Substitutions in a minibinder directed against the flagellar secretion chaperone FliS

The target was the bacterial flagellar secretion chaperone FliS, with the sequence: MIRKFQAYKKMHITTAAPGDLVVMLYDGLVRFTRTAQRALNAQLYTDAGQAIDKALAIIGHLQESLDDSASPELTRTLDTTYAAWSTNLVRANIRKDTEALGKLAEQMAGLRDAWREVNKQAQAQLAEGA

The starting minibinder had the sequence: SSSSALERLKEAAKDLGSAIAKKLAKADDDDDEEEKEKIQKEIMEKEKEFMKALLAFLKANNPDELSQ

The predicted pose of the binder on its target:
């Protein structure tokens, strides 16, 4: 699929379901955050920094995919959340704060699970009788 | 607690997803503008509840709570 970024924008336009692609980005975000946590616990600081960089790139993609024309209040809340995640990832890595990385991963996983639930409910309703 | 806040966030997500499904089911129905307006209002209300639950969940899992 050479148009994955266009699919993200298309799904964001509806404000309805964030789509499976957003959930996949969240999955990567959680994995890289936990990878950074494990690397810091093992004192592998180069690996931790690389994992943090990948997590920050995913957050940047999530921020670029936001479309405030459909749901401006929700978009603003998400943008603020994403900015806070970026700040906290950098701070936790500098401070070698593995507990902060764990809490960040929990926030990210919880929101990922919430988006999965939105998608599940939207798909289940359509399957039953649209 | 964070477990309780997570469950509230998931419940708000269920309500939002159900409202979105109603909109998708009516996407091709040009004759029922009043129902589409009602569904859109429901979505806006569920989005607000979702944002409230999200903020409570983030606060309960705040990595900076003790560092302030």
């Amino acid at each position: 699929m050479i148009r994955k970024f266009q699919a993200y924008k298309k799904m964001h336009i509806t404000t309805a379901a964030p789509g499976d692609l957003v959930v996949m980005l969240y999955d990567g975000l959680v994995r890289f955050t936990r990878t950074a946590q494990r690397a810091l616990n093992a004192q592998l600081y180069t690996d931790a920094g690389q994992a943090i960089d990948k997590a920050l790139a995913i957050i940047g993609h999530l921020q670029e995919s936001l479309d405030d024309s459909a749901s401006p209040e929700l978009t603003r809340t998400l943008d603020t959340t994403y900015a806070a995640w970026s700040t906290n990832l950098v701070r936790a890595n500098i401070r070698k704060d593995t507990e902060a990385l764990g809490k960040l991963a929990e926030q990210m996983a919880g929101l990922r699970d919430a988006w999965r639930e939105v998608n599940k409910q939207a798909q289940a309703q359509l399957a039953e009788g649209a | 607690s964070s477990s309780s806040a997570l469950e509230r966030l998931k419940e708000a997500a269920k309500d939002l997803g159900s409202a979105i499904a109603k909109k998708l089911a009516k996407a091709d129905d040009d004759d029922d503008e009043e129902e589409k307006e009602k569904i859109q209002k429901e979505i806006m209300e569920k989005e607000k509840e979702f944002m409230k639950a999200l903020l409570a969940f983030l606060k309960a899992n705040n990595p900076d709570e003790l560092s302030q």

All structures and binding outcomes described here were computed rather than measured.

The first candidate combined A13L and F50M. The binder's Ala13, in helix 1, had rested against the target's Ala114 and Glu117, while Phe50, in helix 2, had lain among the target's Leu74, Leu111, Ala114 and Trp115. Following these substitutions, the complex showed severely impaired predicted binding, and no reliable pose emerged. Leucine may have crowded a close approach, or methionine may have filled the aromatic site poorly; the two effects could not be separated.

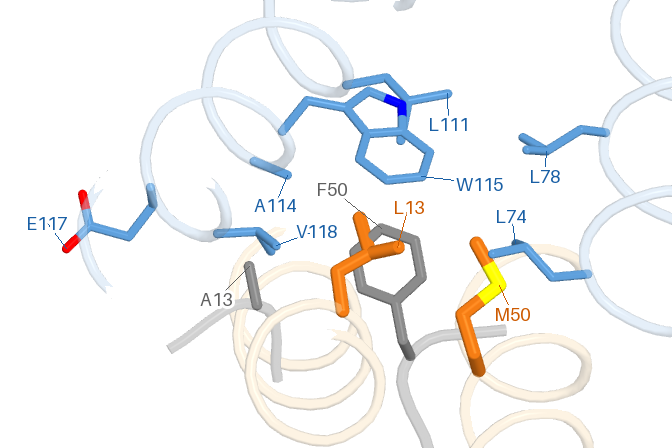
A13L and F50M near the target's Leu74, Ala114 and Trp115, with old side chains in gray, new ones in orange and target residues in blue. These views use one predicted model apiece and draw its polar contacts as dashes; the text goes by what most predictions agree on, which may be fewer bonds.

The next candidate carried I20L, L24E, N61R and P63A. In helix 1, Ile20 had touched the target's Ala16 and Ala122, and Leu24 its Leu126. Further along, Asn61 had formed a backbone hydrogen bond with the target's Gln107, and Pro63 had met its Ala100, Lys103 and Leu104. With these applied, modelled binding was greatly reduced. The binder could not be placed with confidence, and no single substitution could be blamed.

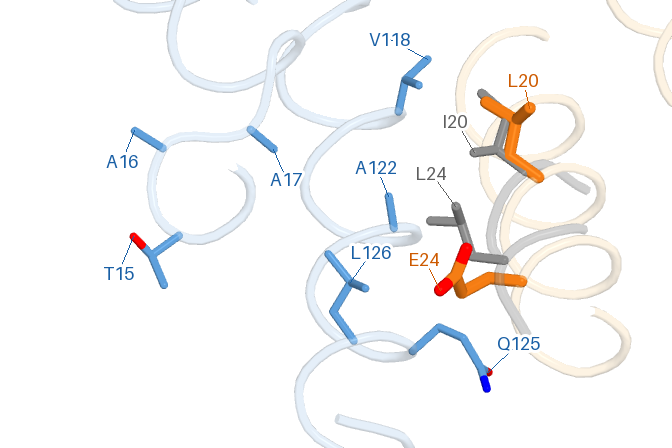
I20L and L24E near the target's Ala16, Ala122 and Leu126.

M51Y replaced a helix 2 methionine that had lain across the target's Glu73, Leu74 and Thr77. For this variant, predicted binding deteriorated sharply. Tyrosine kept the first two partners but lost Thr77, which the binder's Leu54 now touched. A rigid ring probably followed this surface less well than a flexible chain.

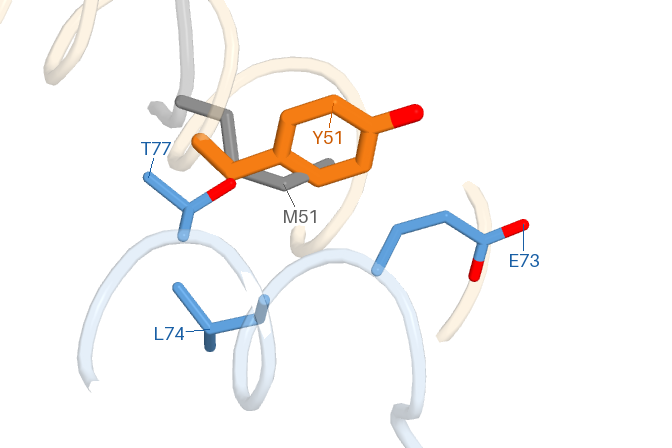
M51Y beside the target's Glu73, Leu74 and Thr77.

F50H and L55V altered the phenylalanine in the target's hydrophobic patch and a leucine that had contacted the target's Thr77. The computed affinity, set against the incumbent, came out far behind, without a trustworthy pose. Polar histidine plausibly suited the patch poorly, although valine, being shorter than leucine and less favorable in helices, may also have contributed.

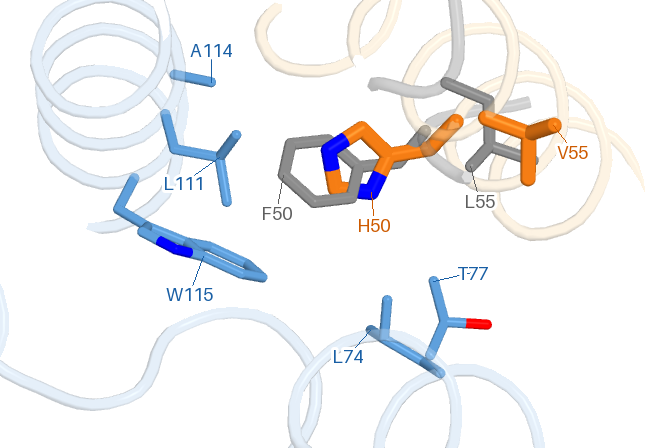
F50H and L55V with the target's Leu74, Thr77, Leu111 and Trp115.

A25R lengthened a helix 1 residue that had only grazed the target's Ala130. After this substitution, the predicted affinity was higher, and the candidate became the incumbent. Arginine formed a hydrogen bond with the target's Gln125, while the binder's Pro63 lost contact with the target's Lys103. The long side chain apparently reached a polar partner unavailable to alanine.

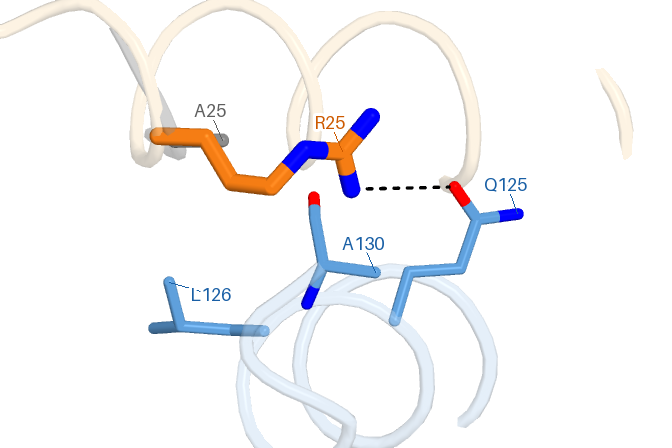
A25R near the target's Gln125, Leu126 and Ala130.

P63L was tried in the loop after helix 2, where proline had contacted the target's Asn88, Ala100 and Leu104. Binding dropped steeply in the model. Leucine touched the target's Leu104 and Gln107, and the binder's Arg25 gained contact with its Gly129, but Asn61 lost the backbone hydrogen bond to Gln107. With these neighboring residues, the loop may have needed proline to position that bond.

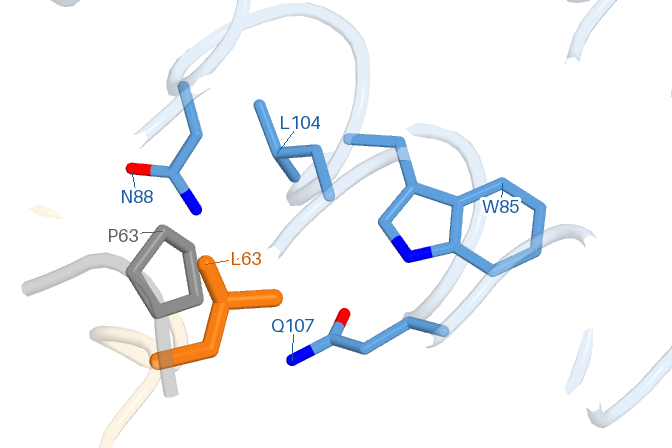
P63L among the target's Asn88, Leu104 and Gln107, with the old binder laid onto the new pose.

L24E, now alone, placed a charge where leucine had met the target's Leu126. The resulting complex showed impaired predicted binding. Glutamate still touched Leu126, and the binder's Glu47 and Leu66 gained contacts with the target's Leu74 and Lys103, respectively. In this design, a carboxylate was probably a poorer partner for the target leucine.

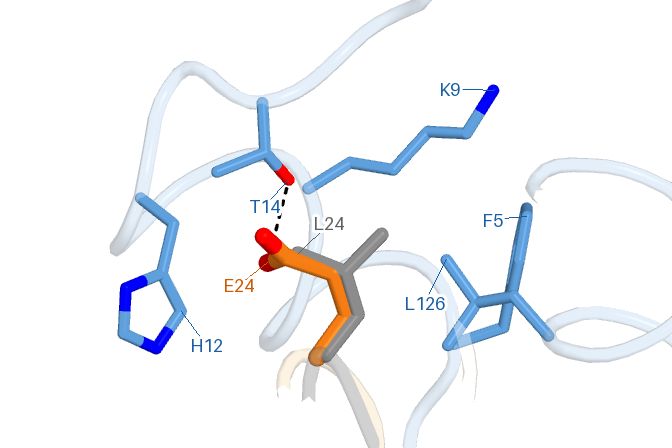
L24E with the target's Phe5, Lys9 and Leu126.

M51E returned to the methionine spanning the target's Glu73, Leu74 and Thr77. With it applied, modelled binding was reduced. Glutamate retained these partners and hydrogen-bonded to Thr77, but lay close to the like charge of Glu73. The binder's Glu47 gained contact with Leu74, whereas Pro63 parted from the target's Asn88, Ala100 and Leu104. Repulsion or the displaced loop may have outweighed the new bond in this setting.

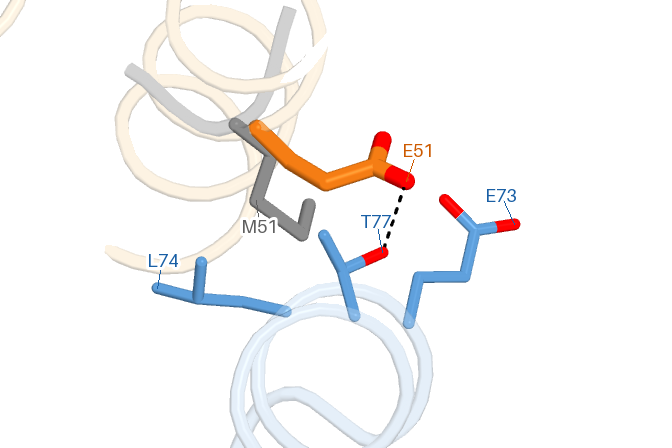
M51E beside the target's Glu73, Leu74 and Thr77.

L16H changed a helix 1 leucine that had only brushed the target's Val118. Predicted binding deteriorated drastically, leaving no dependable pose. So slight a contact did not explain the result, although leucine may have supported the packing of the binder's own helices.

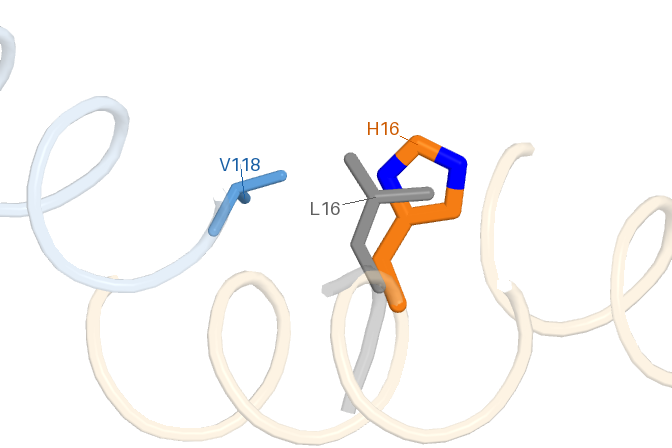
L16H near the target's Val118.

L24M, E47Q, L54T and D64V were introduced together. Leu24 and Leu54 had touched the target's Leu126 and Leu111, respectively; Glu47 had hydrogen-bonded to its Ser71, and Asp64 had formed a salt bridge with its Arg91. The predicted affinity fell far behind the incumbent's. The first three positions kept their partners, but valine gave up the salt bridge and scarcely reached the target's Asn88. The binder's Leu16 settled against the target's Val118, while Leu6 and Pro63 lost its Gly110 and Ala100. The missing charge pair and a smaller, more polar residue against Leu111 were both plausible costs.

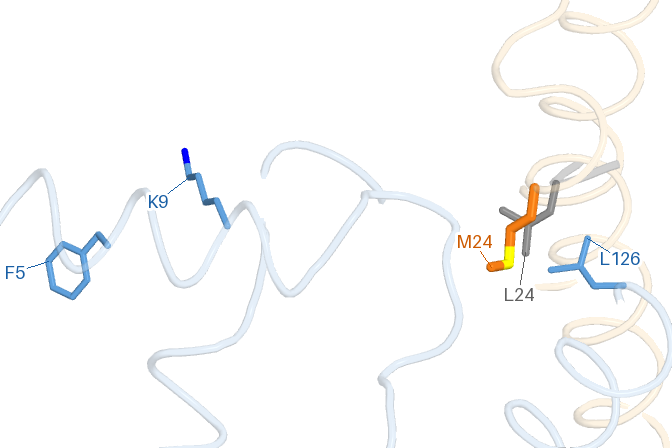
L24M with the target's Phe5, Lys9 and Leu126.

Another candidate combined A21G, L55K, N62G and P63L. Ala21 had rested on the target's Ala122 and Gln125, and Leu55 on its Thr77. In the loop, Asn62 had skimmed the target's Lys103 and Gln107, and Pro63 had met its Asn88, Ala100 and Leu104. After these changes, the computed affinity was higher, and all four joined Arg25 in the incumbent. Gly21, Lys55 and Gly62 made only faint contacts, while Leu63 touched the target's Leu104 and Gln107. The binder's Lys22 gained the target's Gln125, and Asp64 lost its salt bridge. Unlike with P63L alone, the Asn61 hydrogen bond was not lost. An adjacent glycine may have let the loop accommodate leucine, but this was not tested separately.

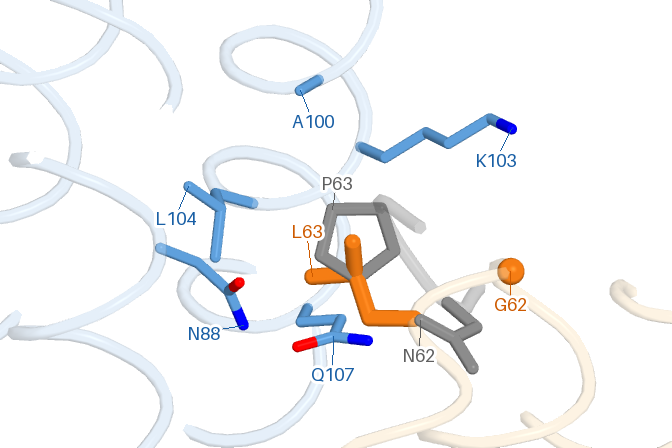
P63L and N62G near the target's Lys103, Leu104 and Gln107.

E65Q neutralized a loop residue that had no stable contact with the target. Binding held about steady in the model, and the incumbent was retained. Glutamine merely brushed the target's Ala84 and Asn88, probably too lightly to matter.

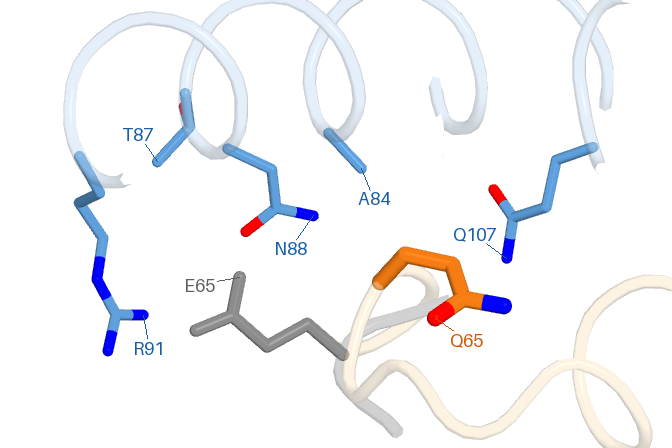
E65Q near the target's Ala84 and Asn88.

K10G, A13L, K22D and E65A followed. Lys10 had touched the target's Asp113, Ala13 its Ala114 and Glu117, and Lys22 its Gln125, while Glu65 had lacked a steady partner. The complex showed heavily impaired predicted binding and no credible pose. Crowding by Leu13 was again a possibility, but glycine and aspartate could also have weakened helix 1.

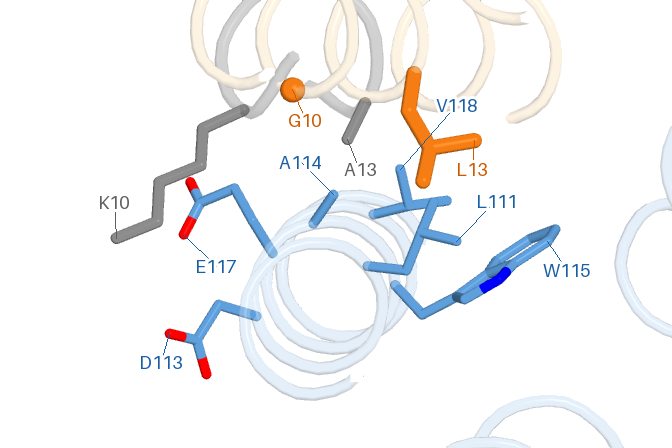
A13L and K10G with the target's Asp113, Ala114 and Glu117.

M51E was next paired with E65V, changing the methionine on the target's Glu73, Leu74 and Thr77 and the unengaged loop glutamate. With both applied, modelled binding was enhanced, and the pair was carried forward. Glu51 contacted Leu74 and hydrogen-bonded to Thr77, though it remained near Glu73, and Val65 packed against the target's Thr80. Because M51E had fared worse alone in an earlier design, the gain may have depended on the valine contact or on the intervening substitutions.

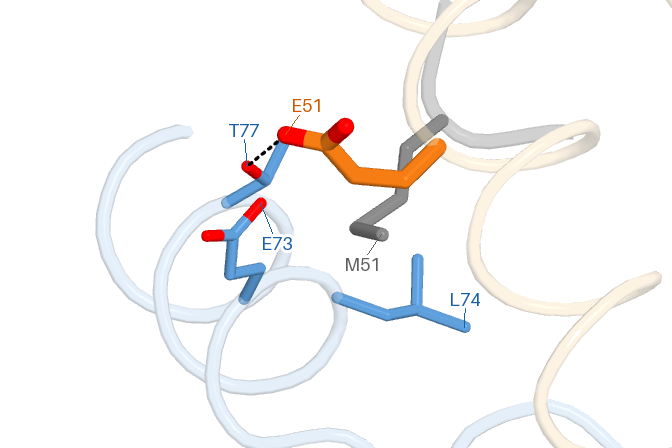
M51E with the target's Glu73, Leu74 and Thr77.

L9V, L24I, F50G and L58D altered four hydrophobic residues. Leu9 had met the target's Ala114, Leu24 its Tyr8 and Leu126, Phe50 the patch around its Trp115, and Leu58 its Thr81 and Gln107. Predicted binding deteriorated severely, and the pose was uncertain. Removing the ring and putting a charge at position 58 probably cost much of the nonpolar packing, although neither change was isolated.

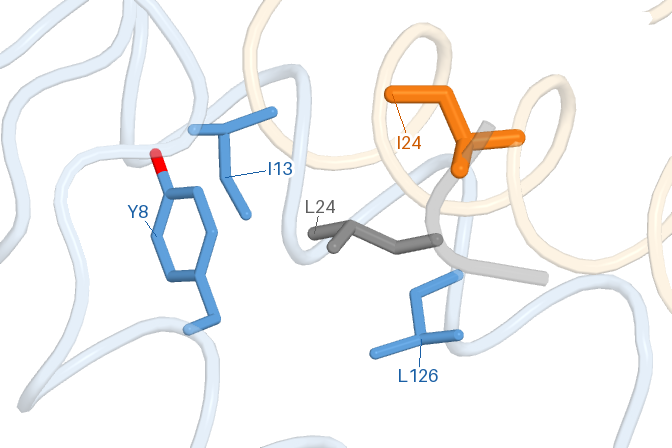
L24I near the target's Tyr8 and Leu126, with the variant laid onto the earlier pose.

A13V and G17Y enlarged two small residues of helix 1. Ala13 had faced the target's Ala114 and Glu117, and Gly17 had made a backbone-to-backbone hydrogen bond with its Ala122. The computed affinity came out far behind the incumbent's, with no convincing pose. Either larger side chain could have held the helices apart.

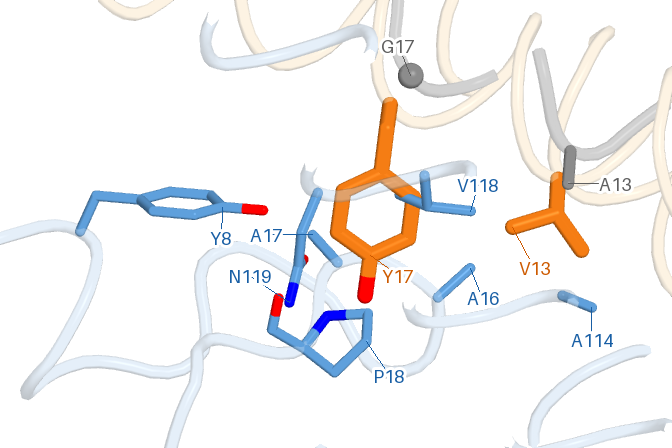
G17Y and A13V near the target's Tyr8, Ala114 and Val118, with the variant laid onto the earlier pose.

R25K, D28M, F57W and L63F were combined. Arg25 had lain along the target's Gln125, Leu126 and Gly129, and Asp28 had formed a salt bridge with its Lys4. Phe57 had covered the target's Gln107 and Gly110, and Leu63 its Ala84 and Gln107. Afterwards, the predicted affinity was much lower. Lys25 retained only Leu126, and Met28 had no steady partner. Trp57 kept the same contacts, and Phe63 added the target's Thr81 and Trp85, but the binder's Leu6 and Leu24 lost its Gly110 and Tyr8. The added aromatic bulk apparently failed to offset the losses around helix 1.

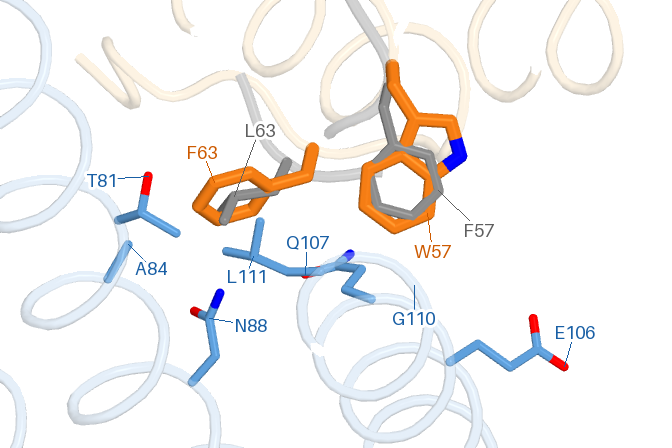
L63F and F57W with the target's Thr81, Ala84, Gln107 and Gly110.

L24E was tried with I43V. Leu24 now contacted the target's Tyr8 and Leu126, whereas Ile43, in helix 2, had no lasting target contact. Binding held roughly steady in the model, and neither change was adopted. Glutamate only grazed the target's Ala17 and Leu126, Val43 remained unengaged, and the binder's Val65 gained the target's Thr81. The cost of L24E thus seemed to depend on the rest of the design.

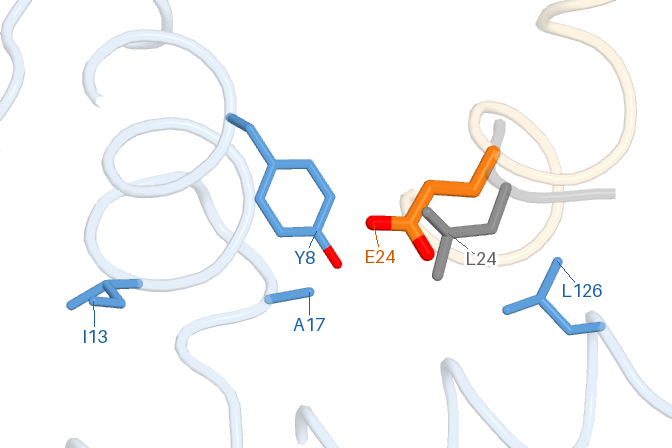
L24E near the target's Tyr8, Ala17 and Leu126.

K14H, G17W, R25F and K55Y each introduced a ring. Lys14 had touched the target's Glu117 and Gln121, Gly17 had bonded to the backbone of its Ala122, Arg25 had spanned its Gln125, Leu126 and Gly129, and Lys55 had met its Thr77. The complex showed greatly impaired predicted binding and could not be modelled reliably. Tryptophan at the closely apposed position 17 was a likely obstacle, though not the only possible one.

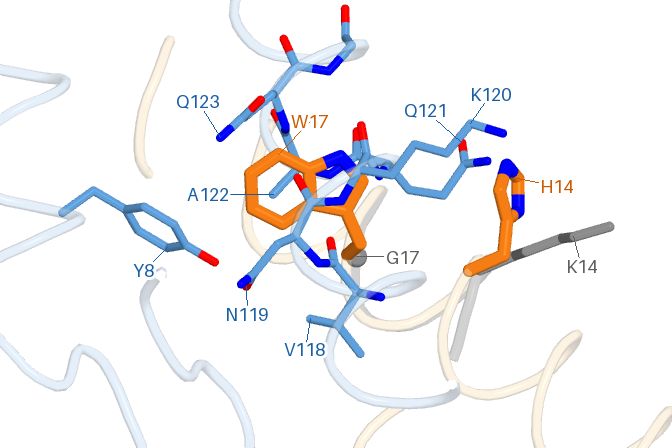
G17W and K14H near the target's Val118, Gln121 and Ala122, with the variant laid onto the earlier pose.

The best design overall carried A21G, A25R, M51E, L55K, N62G, P63L and E65V. Its interface was modelled with confidence, and it was predicted to bind far better than the starting design. Its sequence was: SSSSALERLKEAAKDLGSAIGKKLRKADDDDDEEEKEKIQKEIMEKEKEFEKALKAFLKANGLDVLSQ

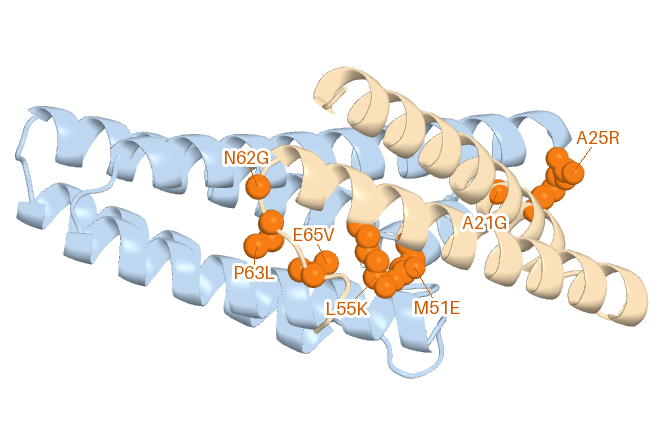
The final complex, with the target in pale blue, the binder in pale orange and side chains that differ from the start as orange spheres.

The predictions favored a hydrophobic face on helix 2, with Phe50 against the target's Leu74, Leu111, Ala114 and Trp115, Leu54 against its Leu111, and Phe57 and Leu58 around its Gln107. On helix 1, they favored small residues at positions 13 and 17, close to the target's Ala114 and Ala122, and leucine at position 16. Every candidate that replaced Phe50 or enlarged Ala13 or Gly17 fared far worse, although each also carried other substitutions.

At the edges, the predictions favored arginine at position 25, reaching the target's Gln125, and the best design kept Asp28 paired with the target's Lys4 and the backbone bond between Asn61 and its Gln107. Leu63 and Glu51 were favored only in combination with other changes, and the cost of Glu24 varied with its setting. The models argued most directly against histidine at position 16 and tyrosine at position 51, and more tentatively against bulk where the helices met closely or polarity on the binder's hydrophobic face.